Antibody Fv variants against a SnoaL-like protein

The target was a SnoaL-like domain-containing protein from Alphaproteobacteria.

Target sequence: MASIRDRLNNLARDYAIAWSSGEPEAVAEFYAPDGQITINRGEPLQGRPAIAEMAKGFYAEFPDLEVRCDMMRWAGNHAIFVWTLEGHHSQTGNHVVTRGWEEWELTPDFKVQTSLGWFDADDYQRQIDGA

Starting Fv, numbered sequentially along each chain: VH: EVQLVQSGAEVKKPGASVKVSCKASGYIFKKRVIHWVRQAPGQGLEWIGGINPKIGYPIYRRKFQGRVTMTADTSTSTVYMELSSLRSEDTAVYYCARGEPHLGFYWGQGTLVTVSS VL: DVQVTQSPSSLSASVGDRVTITCRSSQSLIYFGGKNKLSWYLHKPGKAPQLLIYEGSSRESGVPDRFSGSGSGTDFTLTISSLQPEDFATYYCMQLVGIPWTFGQGTKVEIK

A model of the two together, with the target as the first chain:
């Protein structure tokens, strides 16, 4: 039997793989049907269709997008997924490497019920511009 | 001064292919993606796809997937767009355009491609 | 696909008139940092399209002050405060939030 640690580390790895696949629906499948994500204190993206649309937006910016899991930590159903995002911007061609995290509340069947995502948006934009 | 200079007008028959060139100057060629947009007579503008010359990575609008090929030659700072299996509805002015950081484009002069029997 | 729809499709106006053109998107065009991925272009026959407004409201260098962009999210407006003879053209909005990147159908501004 897989331990809780193994299941959560597999979840984080598989989520990063889904993000790297370029398939918006693969990302959305990690969320509960009514799950949500909020990025940098923006408007909550509620439900799988909205989350898939969010992922589609990232793929528009970075057709070669890759996401890596740097670290996964948890306390019960509360988890922190630390990631690195990397790609070449579709309009400028500049290379972007951005670190951030997602704070998760997980369902009993290991779906993301809520995610709070955070990264340095000013630095992200500077890299897109070639600063 | 930034310039995008395109190849001249083409007349093709249905079923043929056309290859349009776009020579870039006045900037570092590898630092910007080059896109292609067309306008058919009496129609609006339509994005076709783009290519990152640094990595040679094209992105194509799904409608054109399988018929379009975009390539970049870094030795000549030139991007090419080839469209195959031409139909009369492919008659259009084809523009190359350099992507700008603030979500704009800097455009070439356009290349008229006419597809007629 | 993200759809952007312009209104009106055409209009007739006189030199000196105030002209407004709208662009509505099927989804929000705001991306990280609160900026809108929406541009406005001017296009005349036989010439390359000319960028007027980027990021919803920012005027491109060299574009006259009579051009302004406003709006956010899904609803955007291009305003020409006092139409000049060189402004008779077709105007396009363009979204860059999702592939394929799409243009509005265009608004032809004709002399009355």
């Amino acid at each position: 039997m897989a331990s809780i640690r193994d299941r959560l580390n597999n979840l984080a790895r598989d989520y990063a793989i889904a993000w790297s696949s370029g398939e918006p629906e693969a990302v959305a499948e990690f969320y509960a049907p009514d799950g949500q994500i909020t990025i940098n204190r923006g408007e909550p993206l509620q439900g799988r269709p909205a989350i898939a649309e969010m992922a589609k937006g990232f793929y528009a910016e970075f057709p070669d997008l890759e996401v890596r899991c740097d670290m996964m930590r948890w306390a019960g159903n509360h988890a922190i997924f630390v990631w690195t995002l990397e790609g070449h911007h579709s309009q400028t061609g500049n290379h972007v490497v951005t670190r951030g995290w997602e704070e998760w509340e997980l369902t009993p069947d290991f779906k993301v019920q809520t995610s709070l995502g955070w990264f340095d948006a000013d630095d992200y934009q500077r890299q897109i511009d070639g600063a | 001064e930034v310039q995008l200079v395109q190849s001249g007008a083409e007349v093709k028959k249905p079923g043929a292919s056309v290859k349009v060139s776009c020579k870039a100057s006045g900037y570092i060629f590898k630092k910007r993606v080059i896109h292609w947009v067309r306008q058919a007579p009496g129609q609006g503008l339509e994005w076709i796809g783009g290519i990152n010359p640094k990595i040679g990575y094209p992105i194509y609008r799904r409608k054109f997937q399988g018929r379009v090929t975009m390539t970049a030659d870094t030795s000549t700072s030139t991007v090419y767009m080839e469209l195959s299996s031409l139909r009369s509805e492919d008659t259009a002015v084809y523009y190359c355009a350099r992507g700008e950081p603030h979500l704009g484009f800097y455009w070439g002069q356009g290349t008229l491609v006419t597809v007629s029997s | 696909d993200v759809q952007v729809t312009q209104s009106p499709s055409s209009l007739s106006a006189s030199v000196g008139d105030r002209v407004t053109i709208t662009c509505r998107s099927s989804q929000s065009l705001i991306y990280f940092g609160g900026k809108n991925k929406l541009s406005w272009y001017l296009h005349k026959p036989g010439k390359a399209p000319q960028l007027l407004i980027y990021e919803g409201s920012s005027r491109e260098s060299g574009v006259p002050d009579r051009f302004s962009g406003s709006g956010s999210g899904t609803d955007f407006t291009l305003t020409i405060s006092s139409l000049q003879p060189e402004d008779f053209a077709t105007y396009y909005c363009m979204q860059l939030v999702g592939i394929p990147w799409t243009f509005g159908q265009g608004t032809k501004v004709e002399i009355k």

Every structure and binding outcome described here was computed rather than measured.

1. We began with heavy-chain E100F and P101H, and predicted binding was impaired. E100 had grazed target Q91, while P101 had rested against T92 in the same target loop. The variant could not be placed reliably on the target, so neither edit could be singled out. The starting design remained the incumbent.

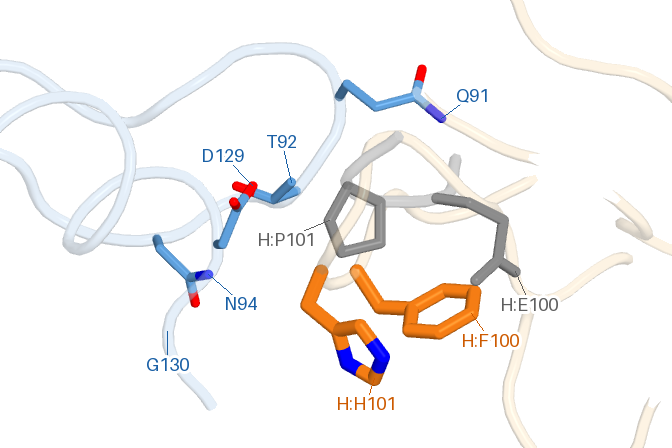
Heavy-chain E100F and P101H near target Q91, T92 and D129, with old side chains gray, new ones orange and target residues blue. Dashes in these pictures mark polar contacts in a single prediction; the text counts only contacts that most of the models share.

2. The heavy-chain E100R variant was dropped, as it was predicted to bind worse. This edit reversed a charge beside target Q91 and left the binding geometry uncertain. The glutamate's faint contact hardly explained that, although it may have helped shape its own loop, CDR-H3.

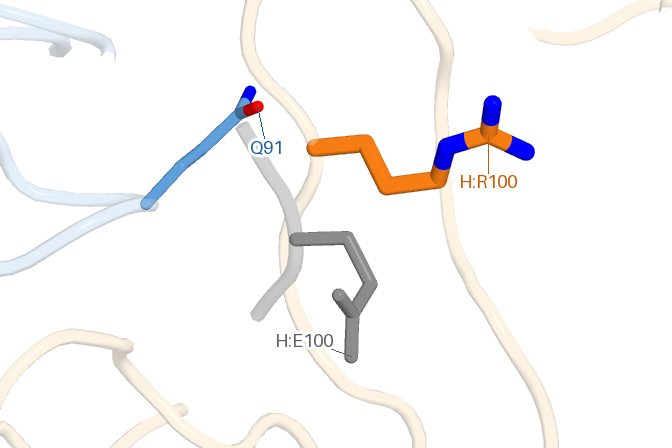
Heavy-chain E100R beside target Q91.

3. With heavy-chain I55N and light-chain L96H, computed binding went down. I55 had leaned on target H88, and L96 had brushed target E61 and Q91. Both edits made hydrophobic positions more polar, but without a dependable model of the complex the cause stayed open.

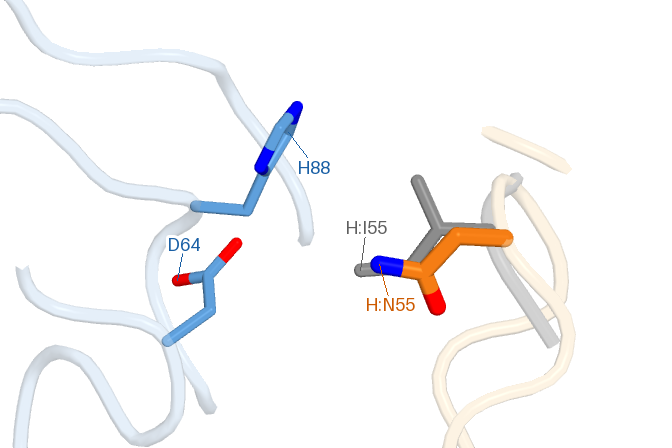
Heavy-chain I55N, laid onto the incumbent's pose, near target D64 and H88.

4. Our calculations indicated that heavy-chain K54N with P101Y disfavored complex formation. K54 had made no stable target contact, whereas P101 had sat against target T92. Again no convincing pose emerged. As in round 1, replacing a rigid proline with a bulky aromatic residue was a plausible cause, but a second edit clouded the comparison.

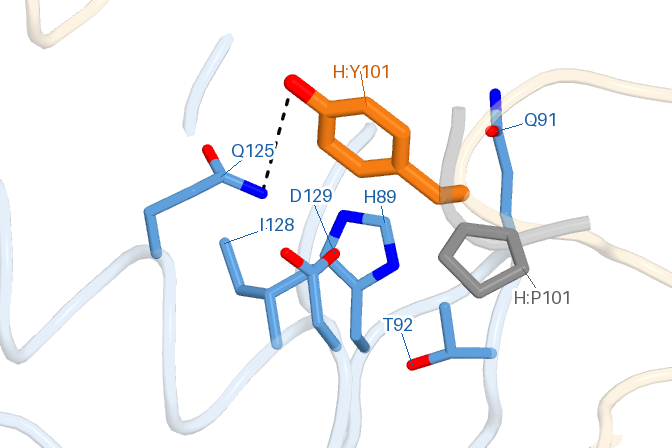
Heavy-chain P101Y among target Q91, T92, I128 and D129.

5. Predicted engagement of the target by the heavy-chain L103G variant intensified greatly, and it became the incumbent. Leucine had pressed against target Q91, which glycine only skimmed. Elsewhere, heavy-chain N52 gained packing against target G93, light-chain I99 reached target P63, and light-chain Q27 switched its hydrogen bond from target E53 to K56. Removing the side chain probably let the antibody settle more closely around the target loop.

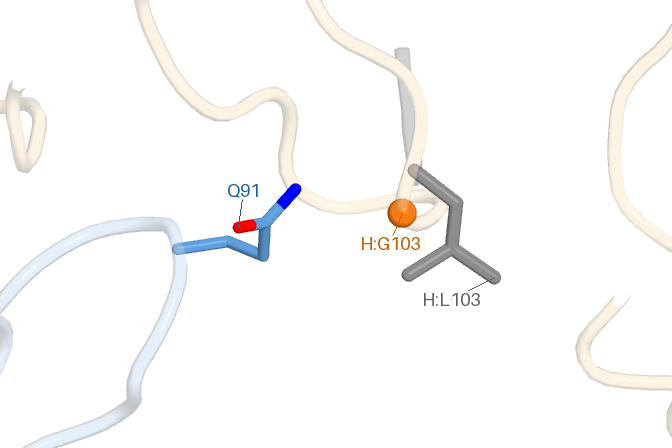
Heavy-chain L103G beside target Q91.

6. For heavy-chain N52I with G56D, modelled affinity decreased. Isoleucine still lay against target G93 but could not supply asparagine's hydrogen bond to that backbone. Position 56 had no lasting target contact before or after. The missing bond was therefore the likelier cause, and new packing between heavy-chain V33 and target T92 did not compensate.

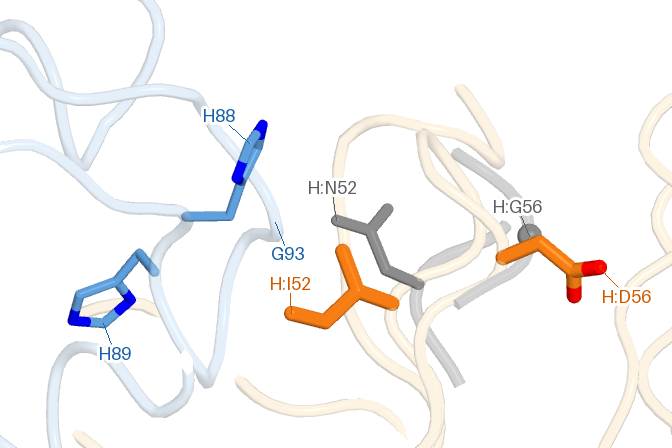
Heavy-chain N52I and G56D near target H88, H89 and G93.

7. The binder was next changed by heavy-chain V33N, and a large predicted impairment followed. Asparagine kept valine's packing against target S90 and Q91 and its backbone bond to Q91, and added hydrogen bonds to the target backbone at H89, S90 and G93. However, heavy-chain G104 lost its bond to target Q91, as did light-chain Q27 to target K56. The new bonds may not have repaid those losses and the cost of stripping water from an amide.

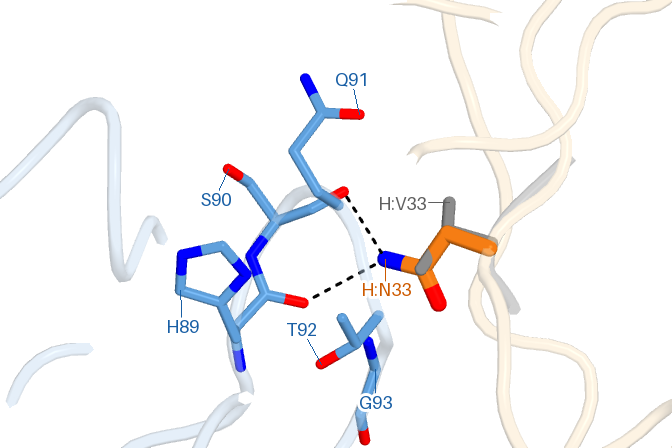
Heavy-chain V33N against target H89 through G93.

8. The variant with heavy-chain P101D and G104S was discarded, with far worse computed binding. Position 101 left target T92 for D129, bringing two acidic side chains together, while S104 kept the backbone bond to target Q91. The pose shifted and, despite some new contacts, heavy-chain R32 and V33 lost their backbone pairing with target T92 and Q91. That disruption probably mattered, whichever edit caused it.

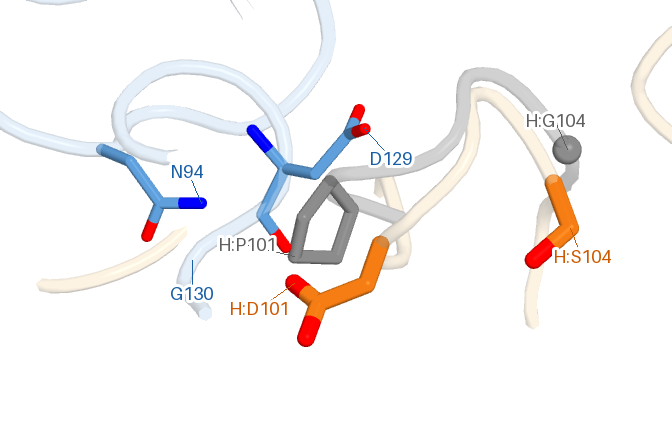
Heavy-chain P101D and G104S near target N94, D129 and G130, with the old binder laid onto the new pose.

9. With heavy-chain G103S, predicted binding stayed about where it was. Serine, like glycine, only grazed target Q91. Together with round 5, this suggested that the position needed a small residue, though not necessarily glycine. The incumbent kept G103.

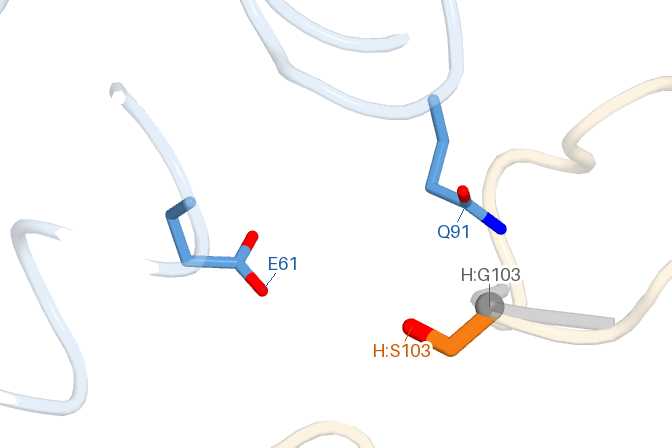
Heavy-chain G103S near target E61 and Q91.

10. Our calculations indicated that light-chain G98A with I99F favored complex formation, and both edits were carried forward. Alanine rested against target K56, which glycine had scarcely reached. Phenylalanine kept isoleucine's contacts with target A60 and P63 and added Y59. Fuller coverage of this helix apparently outweighed the lost hydrogen bond from light-chain Q27 to target K56, though the credit could not be divided between the edits.

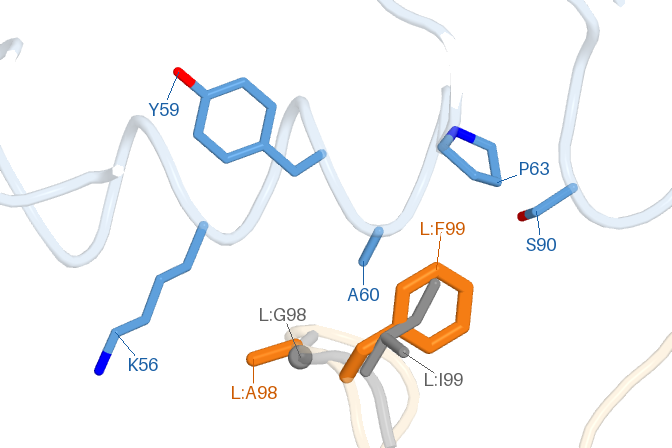
Light-chain G98A and I99F against target K56, Y59, A60 and P63.

11. With light-chain A98D and F99V, modelled engagement waned sharply. Aspartate still lay against target K56 but formed no salt bridge, and the smaller valine held only target A60, giving up Y59 and P63. The heavy chain's contacts also rearranged, with some gains but with hydrogen bonds to target S90 and Q91 lost. Reduced hydrophobic cover was one plausible cause, and the added charge another.

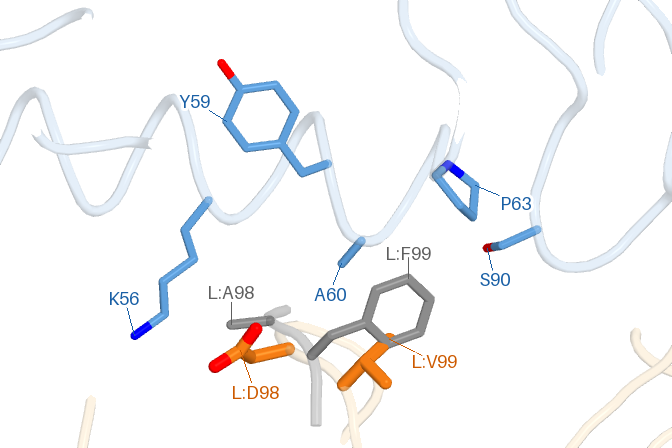
Light-chain A98D and F99V against target K56, Y59, A60 and P63.

12. For heavy-chain K54D with I55P, expected affinity was roughly maintained. Position 54 gave up glancing contacts with target G93 and N94, position 55 left target H88, and light-chain F99 slipped off target Y59. These contacts seemed dispensable here, unless something unseen offset their loss. The incumbent stood.

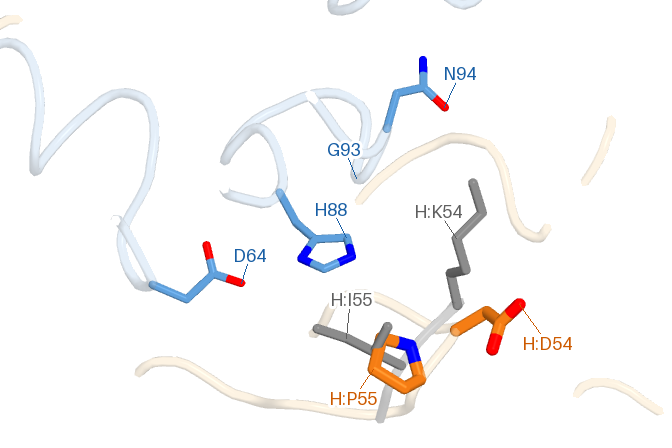
Heavy-chain K54D and I55P near target H88, G93 and N94.

13. Heavy-chain I55P was then paired with light-chain Y31M, and predicted binding suffered. Proline again lost target H88. Tyrosine had covered target G57, F58 and E61 and hydrogen-bonded to Y124, whereas methionine reached only G57. Because I55P had been tolerated in round 12, suspicion fell on Y31M, although it was never tested alone.

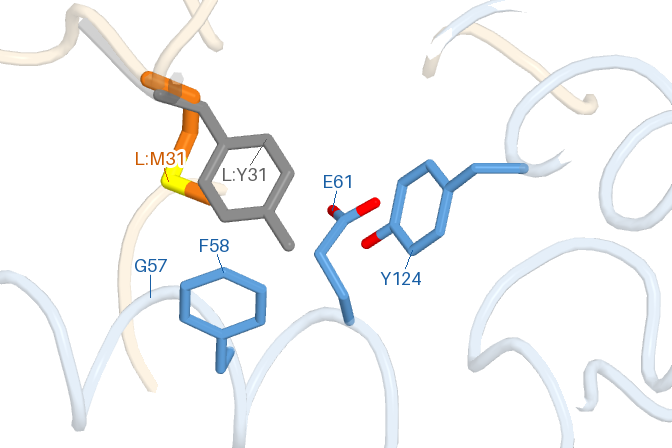
Light-chain Y31M among target G57, F58, E61 and Y124.

14. The variant with heavy-chain K30T and light-chain Y31N was a keeper, predicted to bind better, and became the incumbent. Heavy-chain position 30 merely brushed target T92 before and after. Asparagine surrendered the tyrosine's contacts apart from a light touch on target E61, while neighboring light-chain F32 traded target I39 and F119 for G57 and E61. That rearrangement may have helped, but the contacts did not clearly explain the gain. It also meant that losing tyrosine was not enough to explain round 13.

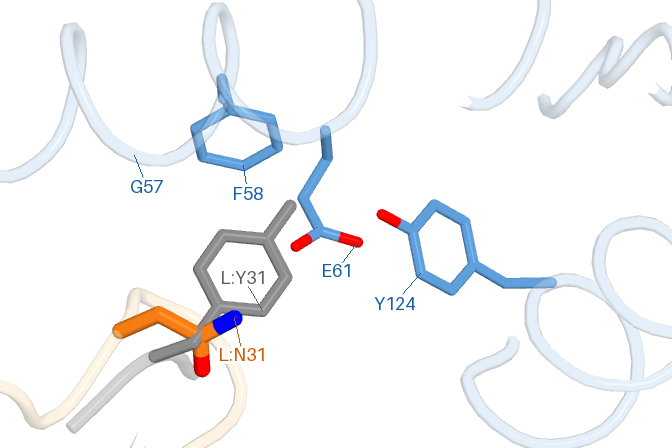
Light-chain Y31N among target G57, F58, E61 and Y124.

15. With heavy-chain V33G and G99P, computed binding went down steeply. V33 had nestled against target S90, Q91 and T92 and paired with the Q91 backbone, while G99 had only skimmed Q91. No trustworthy pose was found. Glycine would have removed the valine's packing, and proline could have distorted the base of CDR-H3, so either might have been responsible.

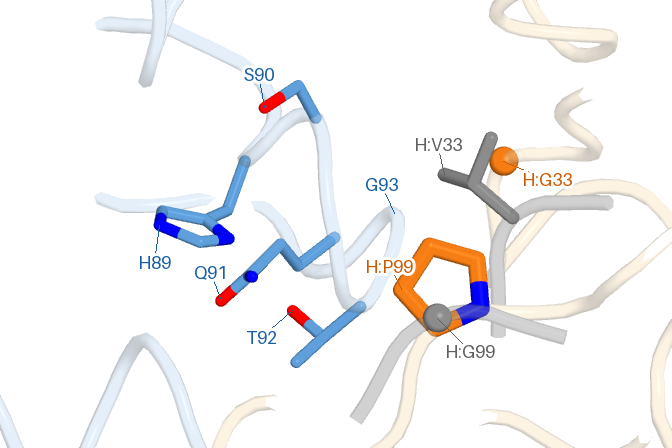
Heavy-chain V33G and G99P near target H89 through G93.

The best design overall was the incumbent from round 14, predicted to bind far better than the start and with a confidently modelled interface. It carried heavy-chain K30T and L103G, and light-chain Y31N, G98A and I99F.

Its sequence: VH: EVQLVQSGAEVKKPGASVKVSCKASGYIFTKRVIHWVRQAPGQGLEWIGGINPKIGYPIYRRKFQGRVTMTADTSTSTVYMELSSLRSEDTAVYYCARGEPHGGFYWGQGTLVTVSS VL: DVQVTQSPSSLSASVGDRVTITCRSSQSLINFGGKNKLSWYLHKPGKAPQLLIYEGSSRESGVPDRFSGSGSGTDFTLTISSLQPEDFATYYCMQLVAFPWTFGQGTKVEIK

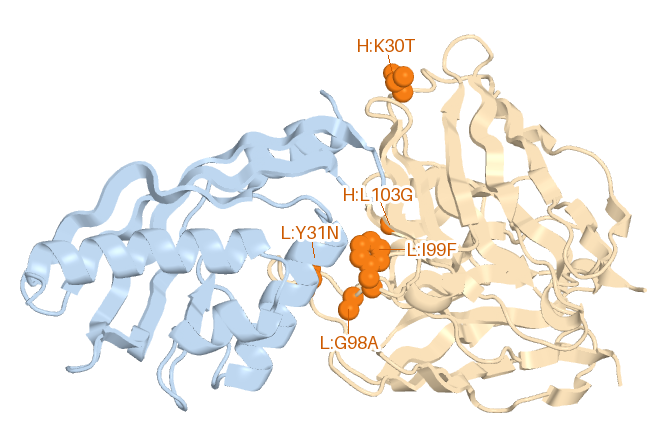
The whole final complex, with the target pale blue, the binder pale orange and side chains that differ from the start as orange spheres.

So what did this target want? At its S90 to T92 loop, the predictions favored close packing and backbone hydrogen bonds, supplied by heavy-chain R32, V33, H35, E100, P101, G104 and F105, with light-chain W101 alongside. On the heavy chain, they preferred hydrophobic valine at 33, glutamate at 100 and a small residue at 103. Paired edits also pointed to keeping proline at 101 and a hydrogen-bonding asparagine at 52, facing target G93.

Along the target helix from E53 to E61 and nearby P63, the predictions favored light-chain alanine at 98 together with an aromatic ring at 99, and asparagine at light-chain 31 when accompanied by heavy-chain T30. The aromatic packing of light-chain F32 and the salt bridge from light-chain K37 to target E61 also featured, though neither residue was varied.

The predictions argued against bulk at heavy-chain 103, arginine at heavy-chain 100, and an acid at light-chain 98 combined with a smaller residue at 99. They also discouraged swapping heavy-chain V33 for a polar amide, even though it offered extra hydrogen bonds.